The starting design is an antibody Fv that sits against a helical stretch and the adjoining strand of EthD, the ethyl tert-butyl ether degradation protein from Actinomycetes.

Target sequence: MTKLVVLYGNPTHPTEFDDYFIKTHLPLVERMPRVRGVDHGHVRSLDGSAPPYFLSVQVVFDSLDDLEAATASAEGQAAAADVANFATGGATIFVQDASPKGTTR

Starting Fv: VH: EVKLVESGEGLVKPGGSLKLSCAASGFTFSNFYMSWVRQTPEKRLDWVAYISFYGSKKYYADTVKGRFTISRDNARNTLYLQMSSLKSEDTAMYYCTRHPWISVNDNTEVWGTGTTVTVSS VL: DIVMTQSQKFMSTSVGDRVSVTCKASQNVDNAVAWYQQKSGQSPKVVIYSATKRASGVPDRFTGSGSGTDFTLTISNVQSEDLAEYFCHQKYDFPYTFGGGTKLEIK

Predicted structure:
């Protein structure tokens, strides 16, 4: 399994971020072709300090080829363009490669 | 500072070959789709080719399919365009362009300054 | 191929006016349209993306509108520095295509 990972920075208005993400953005992400699943969750630090990120998102694909096909699609472009509408704390995005011996979900 | 610097300009005869390079700096190169766009002497903009984050998807304009190959080296932050079987209509300013998949913060579309390809006998 | 048509090759206006540049797609492209400004001697610069969103650093007087097949770039309160050629571009489906350009002249 290959994952597109998005780590959202701390937004100016966390409640507005969450409402928009769930109601508007997440449906756009789920429209992308070849998506196997979308995991997301707020993060917290284990030492009690303020975490460097607010929300972690993993979009799961069967392969890197599927991930690249999805991101190149019209649906992928639409989901990517929508991030500017709510991600006031910025976003860090990267590909998590499949582990040679990794577990799948 | 985000920069895209094209190189490989040249004057070539029809049927010739040329390889363009685009050196990228100031950003994480593998986070972006990259493309080549050319502007003809008549100022028409023609998209040439597009390449995914790691190069598993490559797309070409019909006018260059089979003659041009886009590639990237993410370890060297460099985009390439290998041009073969050049024709006079390939004469243009060639721009390297960065396309953000996510448009947040400084993740905007960026164009290089261009490099000139002239195809004439 | 999706054809992007800018029927007006030239438009002349005065400082302070409002001008609209139009672009028509030969088929539905949703909101996957960008507008570019190219000043003489420079490379193109994106001013509008996703049909309606201003790129970073672009003045509020630039607005984009439309969806589907009909798109408009509107420049309110035109300034002398807005002298440029403007291109629309679709990123809906390969091959991605540009309009033929509209040259804005300030009289």
């Amino acid at each position: 399994m290959t994952k597109l990972v998005v780590l959202y920075g701390n937004p100016t208005h966390p409640t507005e971020f969450d409402d928009y993400f769930i109601k508007t953005h997440l449906p756009l992400v789920e429209r992308m072709p070849r998506v196997r699943g979308v995991d997301h969750g707020h993060v917290r630090s284990l030492d009690g300090s303020a975490p460097p990120y607010f929300l972690s998102v993993q979009v799961v694909f069967d392969s890197l080829d599927d991930l690249e096909a999805a991101t190149a699609s019209a649906e992928g472009q639409a989901a990517a363009a929508d991030v500017a509408n709510f991600a006031t704390g910025g976003a860090t995005i990267f590909v998590q490669d499949a582990s040679p011996k990794g577990t799948t979900r | 500072e985000v920069k895209l610097v094209e190189s490989g300009e040249g004057l070539v005869k029809p049927g010739g070959s040329l390889k363009l390079s685009c050196a990228a700096s100031g950003f994480t190169f593998s986070n972006f789709y990259m493309s080549w766009v050319r502007q003809t002497p008549e100022k028409r903009l023609d998209w040439v080719a597009y390449i995914s984050f790691y190069g598993s998807k490559k797309y070409y304009a019909d006018t260059v399919k089979g003659r041009f190959t886009i590639s990237r080296d993410n370890a060297r932050n460099t985009l390439y365009l290998q041009m073969s079987s050049l024709k006079s209509e390939d004469t243009a300013m060639y721009y390297c362009t960065r396309h953000p998949w996510i448009s947040v913060n400084d993740n905007t579309e960026v164009w290089g300054t261009g490099t000139t390809v002239t195809v004439s006998s | 191929d999706i054809v992007m048509t800018q029927s007006q090759k030239f438009m002349s206006t005065s400082v302070g006016d409002r001008v609209s540049v139009t672009c028509k797609a030969s088929q539905n492209v949703d909101n996957a349209v960008a507008w570019y400004q190219q000043k003489s001697g420079q490379s193109p610069k994106v001013v509008i993306y996703s049909a309606t969103k201003r790129a970073s650093g672009v003045p509020d007087r630039f607005t984009g509108s439309g969806s589907g097949t009909d798109f408009t770039l509107t420049i309110s309160n035109v300034q002398s520095e807005d002298l440029a050629e403007y291109f629309c571009h679709q990123k809906y489906d390969f091959p991605y295509t540009f309009g033929g350009g509209t040259k804005l002249e300030i009289k």

Every complex described here is a computed model, and the binding outcomes are predictions drawn from those models, not measurements. Numbering runs sequentially along each chain rather than following an antibody scheme.

In CDR-H2, heavy-chain Ser52, Phe53, Tyr54 and Ser56 hydrogen-bond to target Glu68 through side chains or backbone. In CDR-H3, heavy-chain Trp101, Ile102 and Val104 cover a mostly nonpolar patch around target Ala80, Val83 and Ile93. Heavy-chain Tyr33 lies against target Thr71 and Ala72, and light-chain Tyr92 touches target Ala74.

The first mutant, heavy-chain p.Trp101Phe, is predicted to bind more tightly. Phenylalanine gives up tryptophan's hydrogen bond to the target Thr71 backbone and its contact with Met32, but still meets target Leu4, Thr71, Gly76, Ala80 and Ile93. Light-chain Lys53 also reaches target Ala84. The smaller ring may settle more easily into this patch, and the mutant becomes the baseline, the design on which further mutations are made.

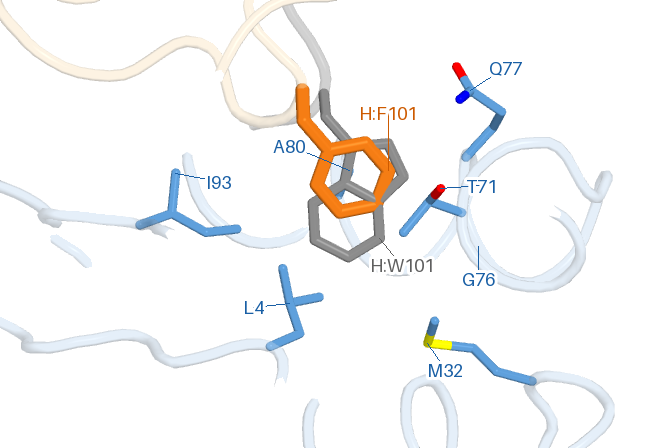
Heavy-chain p.Trp101Phe, with the old side chain gray, the new one orange, and target residues including Thr71, Ala80 and Ile93 blue. In every panel, a dashed line is a polar contact in that particular model; the text goes by what most predictions agree on, which may be fewer bonds.

Heavy-chain p.Val104Ile, in the same loop, is predicted to be tolerated, with no real gain. Valine lies against target Val83, Ala84 and Ala91, whereas isoleucine meets Gly90, apparently an even trade. The baseline keeps valine.

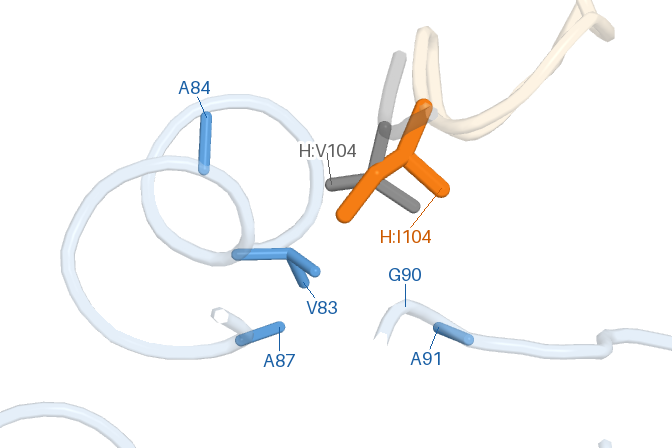
Heavy-chain p.Val104Ile beside target Val83, Ala84, Gly90 and Ala91.

With light-chain p.Asp93Lys in CDR-L3, predicted binding is essentially unchanged. Neither side chain makes lasting contact with the target, which probably explains why reversing the charge matters so little. The mutation is not kept.

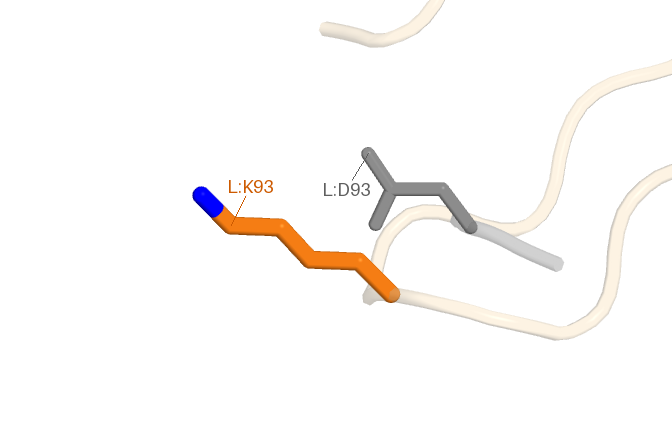
Light-chain p.Asp93Lys, with no target residue near enough to draw.

Combining heavy-chain p.Ser52Gly, p.Val104Lys and p.Asn105Leu gives a mutant predicted to bind far more weakly. It cannot be placed reliably on the target, so its contacts are unknown. Glycine removes the hydroxyl that bonds to target Glu68, and lysine brings charge to a nonpolar patch, while the original asparagine only grazes target Gly90 and Ala91. No single mutation can be blamed, and all three are dropped.

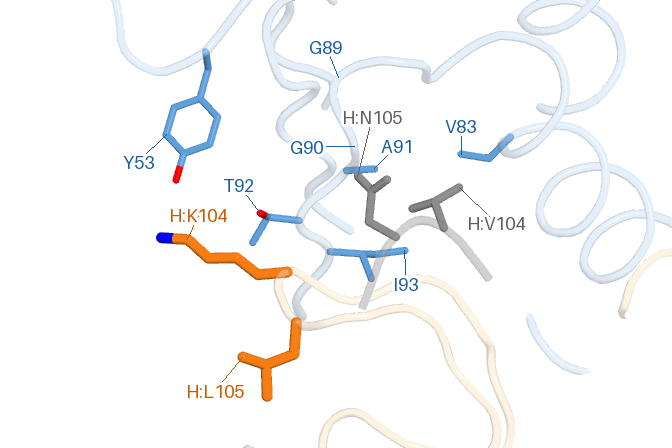
Heavy-chain p.Val104Lys and p.Asn105Leu, overlaid on the earlier pose near target Val83, Gly90 and Ala91.

Heavy-chain p.Ser52Asp, p.Lys57Leu and p.Ile102Arg together are predicted to be very damaging, and no dependable pose emerges. Aspartate could repel target Glu68, leucine replaces a lysine resting on target Ala69 and Ala72, and arginine puts a charge where isoleucine meets target Ala80, Val83 and Ile93. Any of these could contribute, and the baseline stands.

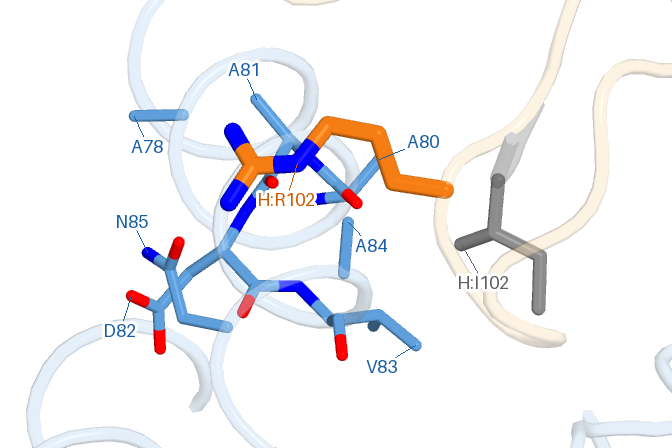
Heavy-chain p.Ile102Arg, overlaid on the earlier pose near target Ala80, Asp82 and Val83.

The CDR-H2 mutant heavy-chain p.Phe53Tyr is predicted to bind much worse. Phenylalanine nestles against target Leu67, Glu68 and Thr71, whereas the tyrosine version has no trustworthy placement. A plausible reading is that this site has neither room nor a partner for an added hydroxyl. Phenylalanine stays.

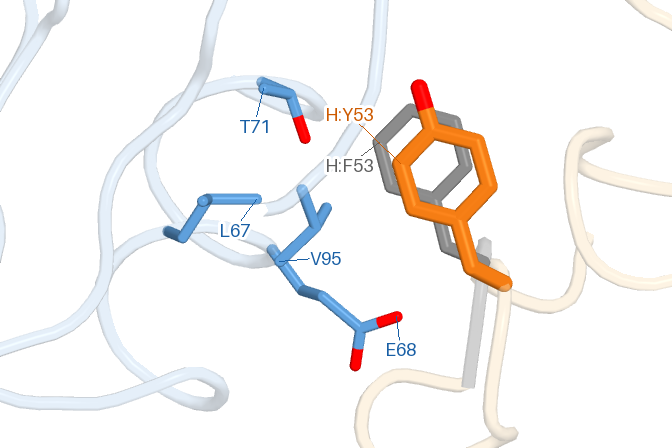
Heavy-chain p.Phe53Tyr with target Leu67, Glu68, Thr71 and Val95.

Next door, heavy-chain p.Tyr54Asn is predicted to weaken binding sharply. Tyrosine covers target Leu64 and Glu68 while its backbone bonds to that glutamate. The mutant's pose is uncertain, but a short polar amide presumably cannot replace the ring's surface, and it is discarded.

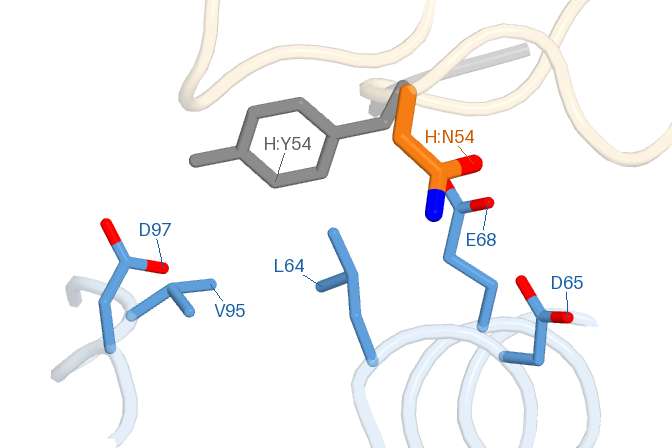
Heavy-chain p.Tyr54Asn, overlaid on the earlier pose near target Leu64, Asp65 and Glu68.

A mutant carrying heavy-chain p.Phe53Ile, p.Ser56Asn and p.Ile102Val is predicted to bind far worse. It removes the ring lying on target Leu67, replaces a hydroxyl bonded to target Glu68, and shortens a side chain touching target Ala80, Val83 and Ile93. The resulting complex is too uncertain to interpret, and the effects cannot be separated. None is carried forward.

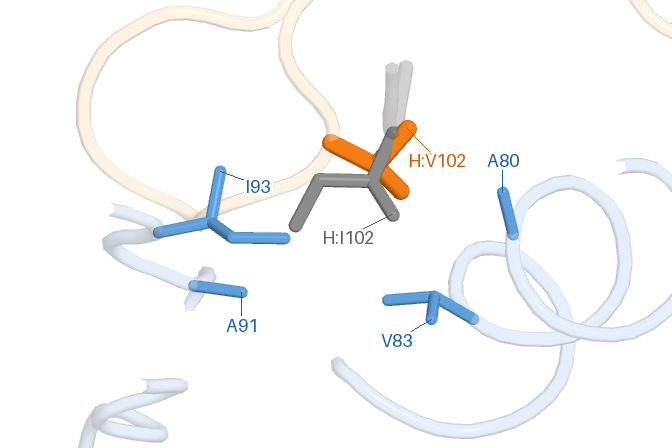
Heavy-chain p.Ile102Val, overlaid on the earlier pose near target Ala80, Val83 and Ile93.

In CDR-H1, heavy-chain p.Tyr33Gln is predicted to be advantageous. Tyrosine packs against and hydrogen-bonds to target Thr71 and Ala72, while glutamine only brushes target Thr71 and Gln77, so the local contacts do not explain the gain. Elsewhere, heavy-chain Tyr50 now meets target Ala72, and heavy-chain Lys57 forms a salt bridge with target Asp65, though it also nears the positive target Arg34. Removing the ring may let CDR-H2 settle differently. This is the new baseline.

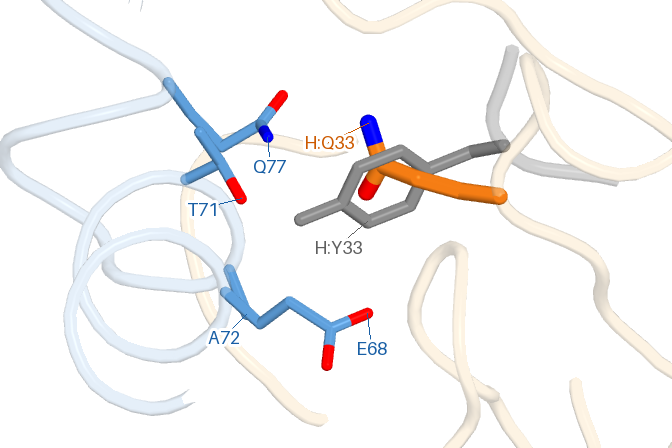
Heavy-chain p.Tyr33Gln with target Glu68, Thr71, Ala72 and Gln77.

The CDR-L1 mutant light-chain p.Ala32Leu is predicted to bind much more tightly. Alanine makes no persistent contact, but leucine reaches target Ala74 and Gln77. That glutamine also gains hydrogen bonds with the light-chain Lys91 backbone and light-chain Tyr96. The longer nonpolar side chain seems to fill a gap and draw the light chain into the interface, and it joins the baseline.

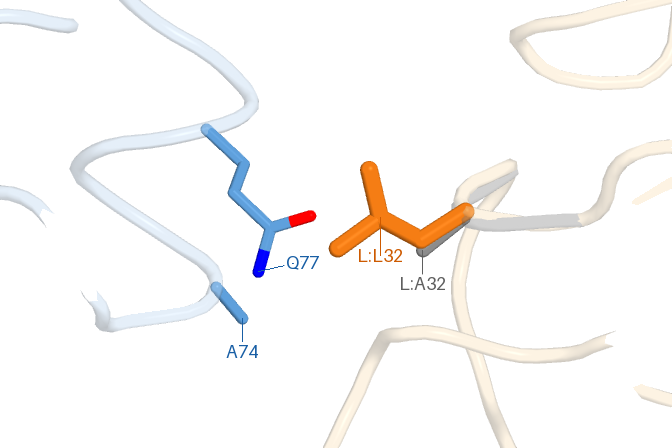
Light-chain p.Ala32Leu beside target Ala74 and Gln77, with the old binder overlaid on the new pose.

Heavy-chain p.Ser56Thr, p.Tyr59Pro and p.Val104Ile, made together, are predicted to improve binding. Threonine preserves serine's hydrogen bonds to target Glu68 and adds packing against target Leu64, Asp65 and Glu68. Proline loses tyrosine's faint touch on target Ala72, and isoleucine exchanges packing and a backbone hydrogen bond at target Ala91 for contact with Gly90. No mutant isolates the source of the gain, and all three enter the baseline.

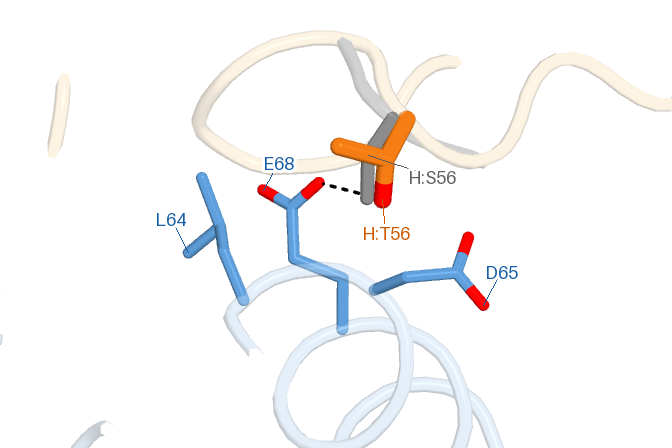
Heavy-chain p.Ser56Thr with target Leu64, Asp65 and Glu68.

With heavy-chain p.Tyr54Pro, p.Lys57Arg and p.Phe101Leu, the Fv is predicted to bind far more weakly and finds no convincing pose. Proline lacks the backbone NH that probably bonds to target Glu68, arginine changes the shape of target Asp65's salt-bridge partner, and leucine removes the ring lying on target Thr71, Ala80 and Ile93. Their shares of the loss are unknown, and the set is rejected.

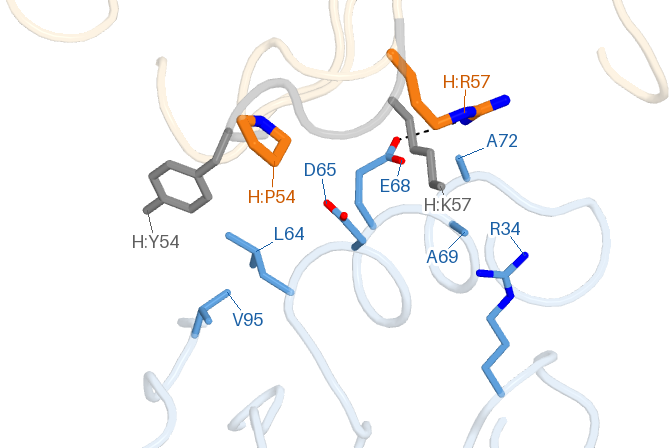
Heavy-chain p.Lys57Arg and p.Tyr54Pro with target Arg34, Leu64, Asp65 and Glu68.

Light-chain p.Lys91Asp in CDR-L3 is predicted to be severely damaging. The backbone hydrogen bond to target Gln77 survives, but the Fv shifts on the target. That contact does not account for the loss, although the charge reversal might disturb how the loops sit. Lysine is retained.

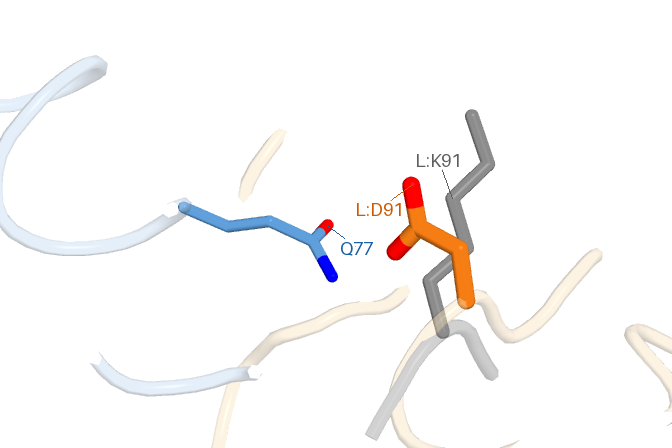
Light-chain p.Lys91Asp beside target Gln77.

The heavy-chain p.Tyr54His mutant is predicted to bind worse. Histidine keeps both the contact with target Leu64 and the backbone bond to target Glu68, and heavy-chain Ile104 picks up target Ala87, so no lost contact explains the result. A smaller, more polar ring may cover the leucine less well, which would fit the larger predicted loss with asparagine. Tyrosine remains.

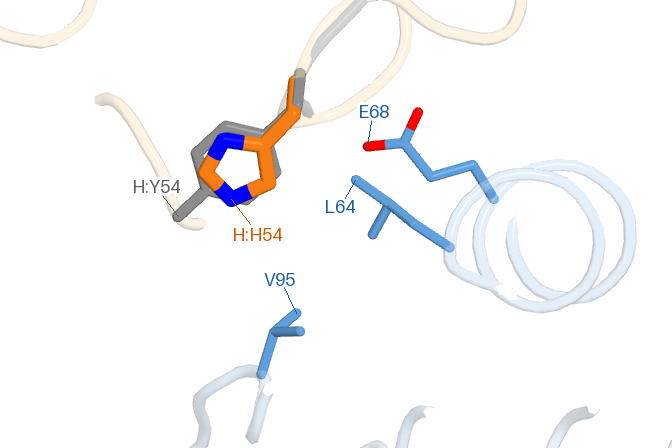
Heavy-chain p.Tyr54His with target Leu64, Glu68 and Val95.

In CDR-H3, heavy-chain p.Asn107Ala is predicted to bind about as well as the baseline. Asparagine only skims target Ala80 and alanine has no consistent contact, so there seems little to lose. The baseline does not change.

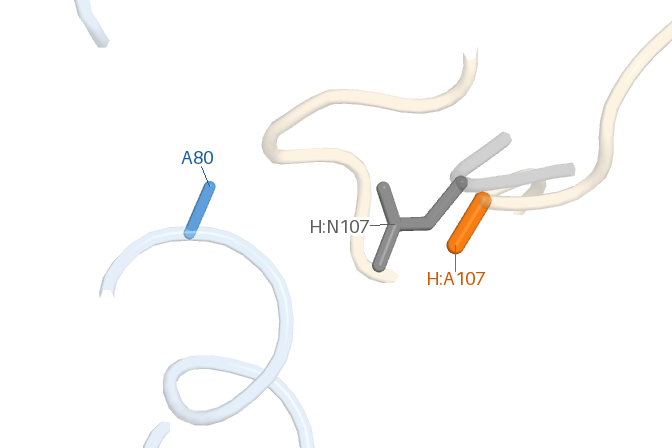
Heavy-chain p.Asn107Ala near target Ala80.

For heavy-chain p.Lys57Glu, the prediction is much weaker binding. Glutamate still lies against target Glu68 and Ala69 but loses the packing and salt bridge with target Asp65. Although the change removes a positive charge near target Arg34, placing an acid beside two target acids probably costs far more. The baseline keeps lysine.

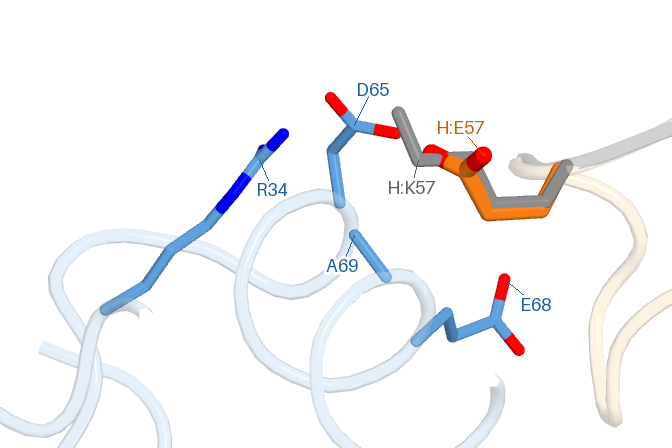
Heavy-chain p.Lys57Glu with target Arg34, Asp65, Glu68 and Ala69.

Heavy-chain p.Ser52Val is predicted to be highly damaging. Valine still touches target Glu68 but cannot supply serine's hydrogen bond. Heavy-chain Tyr50, Phe53 and Lys57 lose contact with target Ala72, Leu67 and Glu68, respectively. New contacts, including a hydrogen bond from heavy-chain Gln33 to target Thr71, apparently do not compensate. The site seems to need a small hydroxyl side chain, and serine stays.

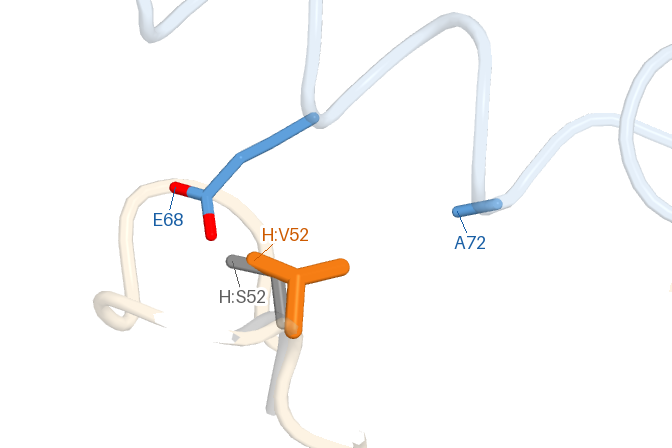
Heavy-chain p.Ser52Val with target Glu68 and Ala72.

The best design overall carries heavy-chain p.Tyr33Gln, p.Ser56Thr, p.Tyr59Pro, p.Trp101Phe and p.Val104Ile, plus light-chain p.Ala32Leu. It is predicted to bind far more tightly than the starting Fv, with a confidently modelled interface.

Final Fv: VH: EVKLVESGEGLVKPGGSLKLSCAASGFTFSNFQMSWVRQTPEKRLDWVAYISFYGTKKPYADTVKGRFTISRDNARNTLYLQMSSLKSEDTAMYYCTRHPFISINDNTEVWGTGTTVTVSS VL: DIVMTQSQKFMSTSVGDRVSVTCKASQNVDNLVAWYQQKSGQSPKVVIYSATKRASGVPDRFTGSGSGTDFTLTISNVQSEDLAEYFCHQKYDFPYTFGGGTKLEIK

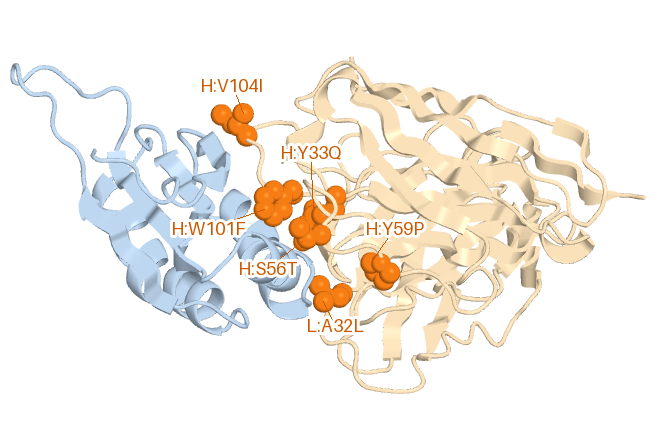
The final complex, with the target pale blue, the binder pale orange, and side chains that differ from the start as orange spheres.

For this target, the predictions favor a CDR-H2 that surrounds target Glu68 with hydrogen bonds. On the heavy chain, that means serine at 52, a small hydroxyl side chain at 56, phenylalanine at 53 and tyrosine at 54 against target Leu67 and Leu64, and lysine at 57 facing target Asp65. They also favor nonpolar cover around target Ala80 and Ile93 from heavy-chain Phe101 and Ile102, with valine or isoleucine at 104, and glutamine over tyrosine at heavy-chain 33. On the light chain, Leu32, the Lys91 backbone, Tyr92 and Tyr96 together hold target Ala74 and Gln77.

The predictions argue against acids at heavy-chain 57 or light-chain 91, losing the hydroxyl at heavy-chain 52, adding one at 53, or shrinking the ring at 54. The substitutions tried at the fringe, light-chain 93 and heavy-chain 107, are expected to make little difference.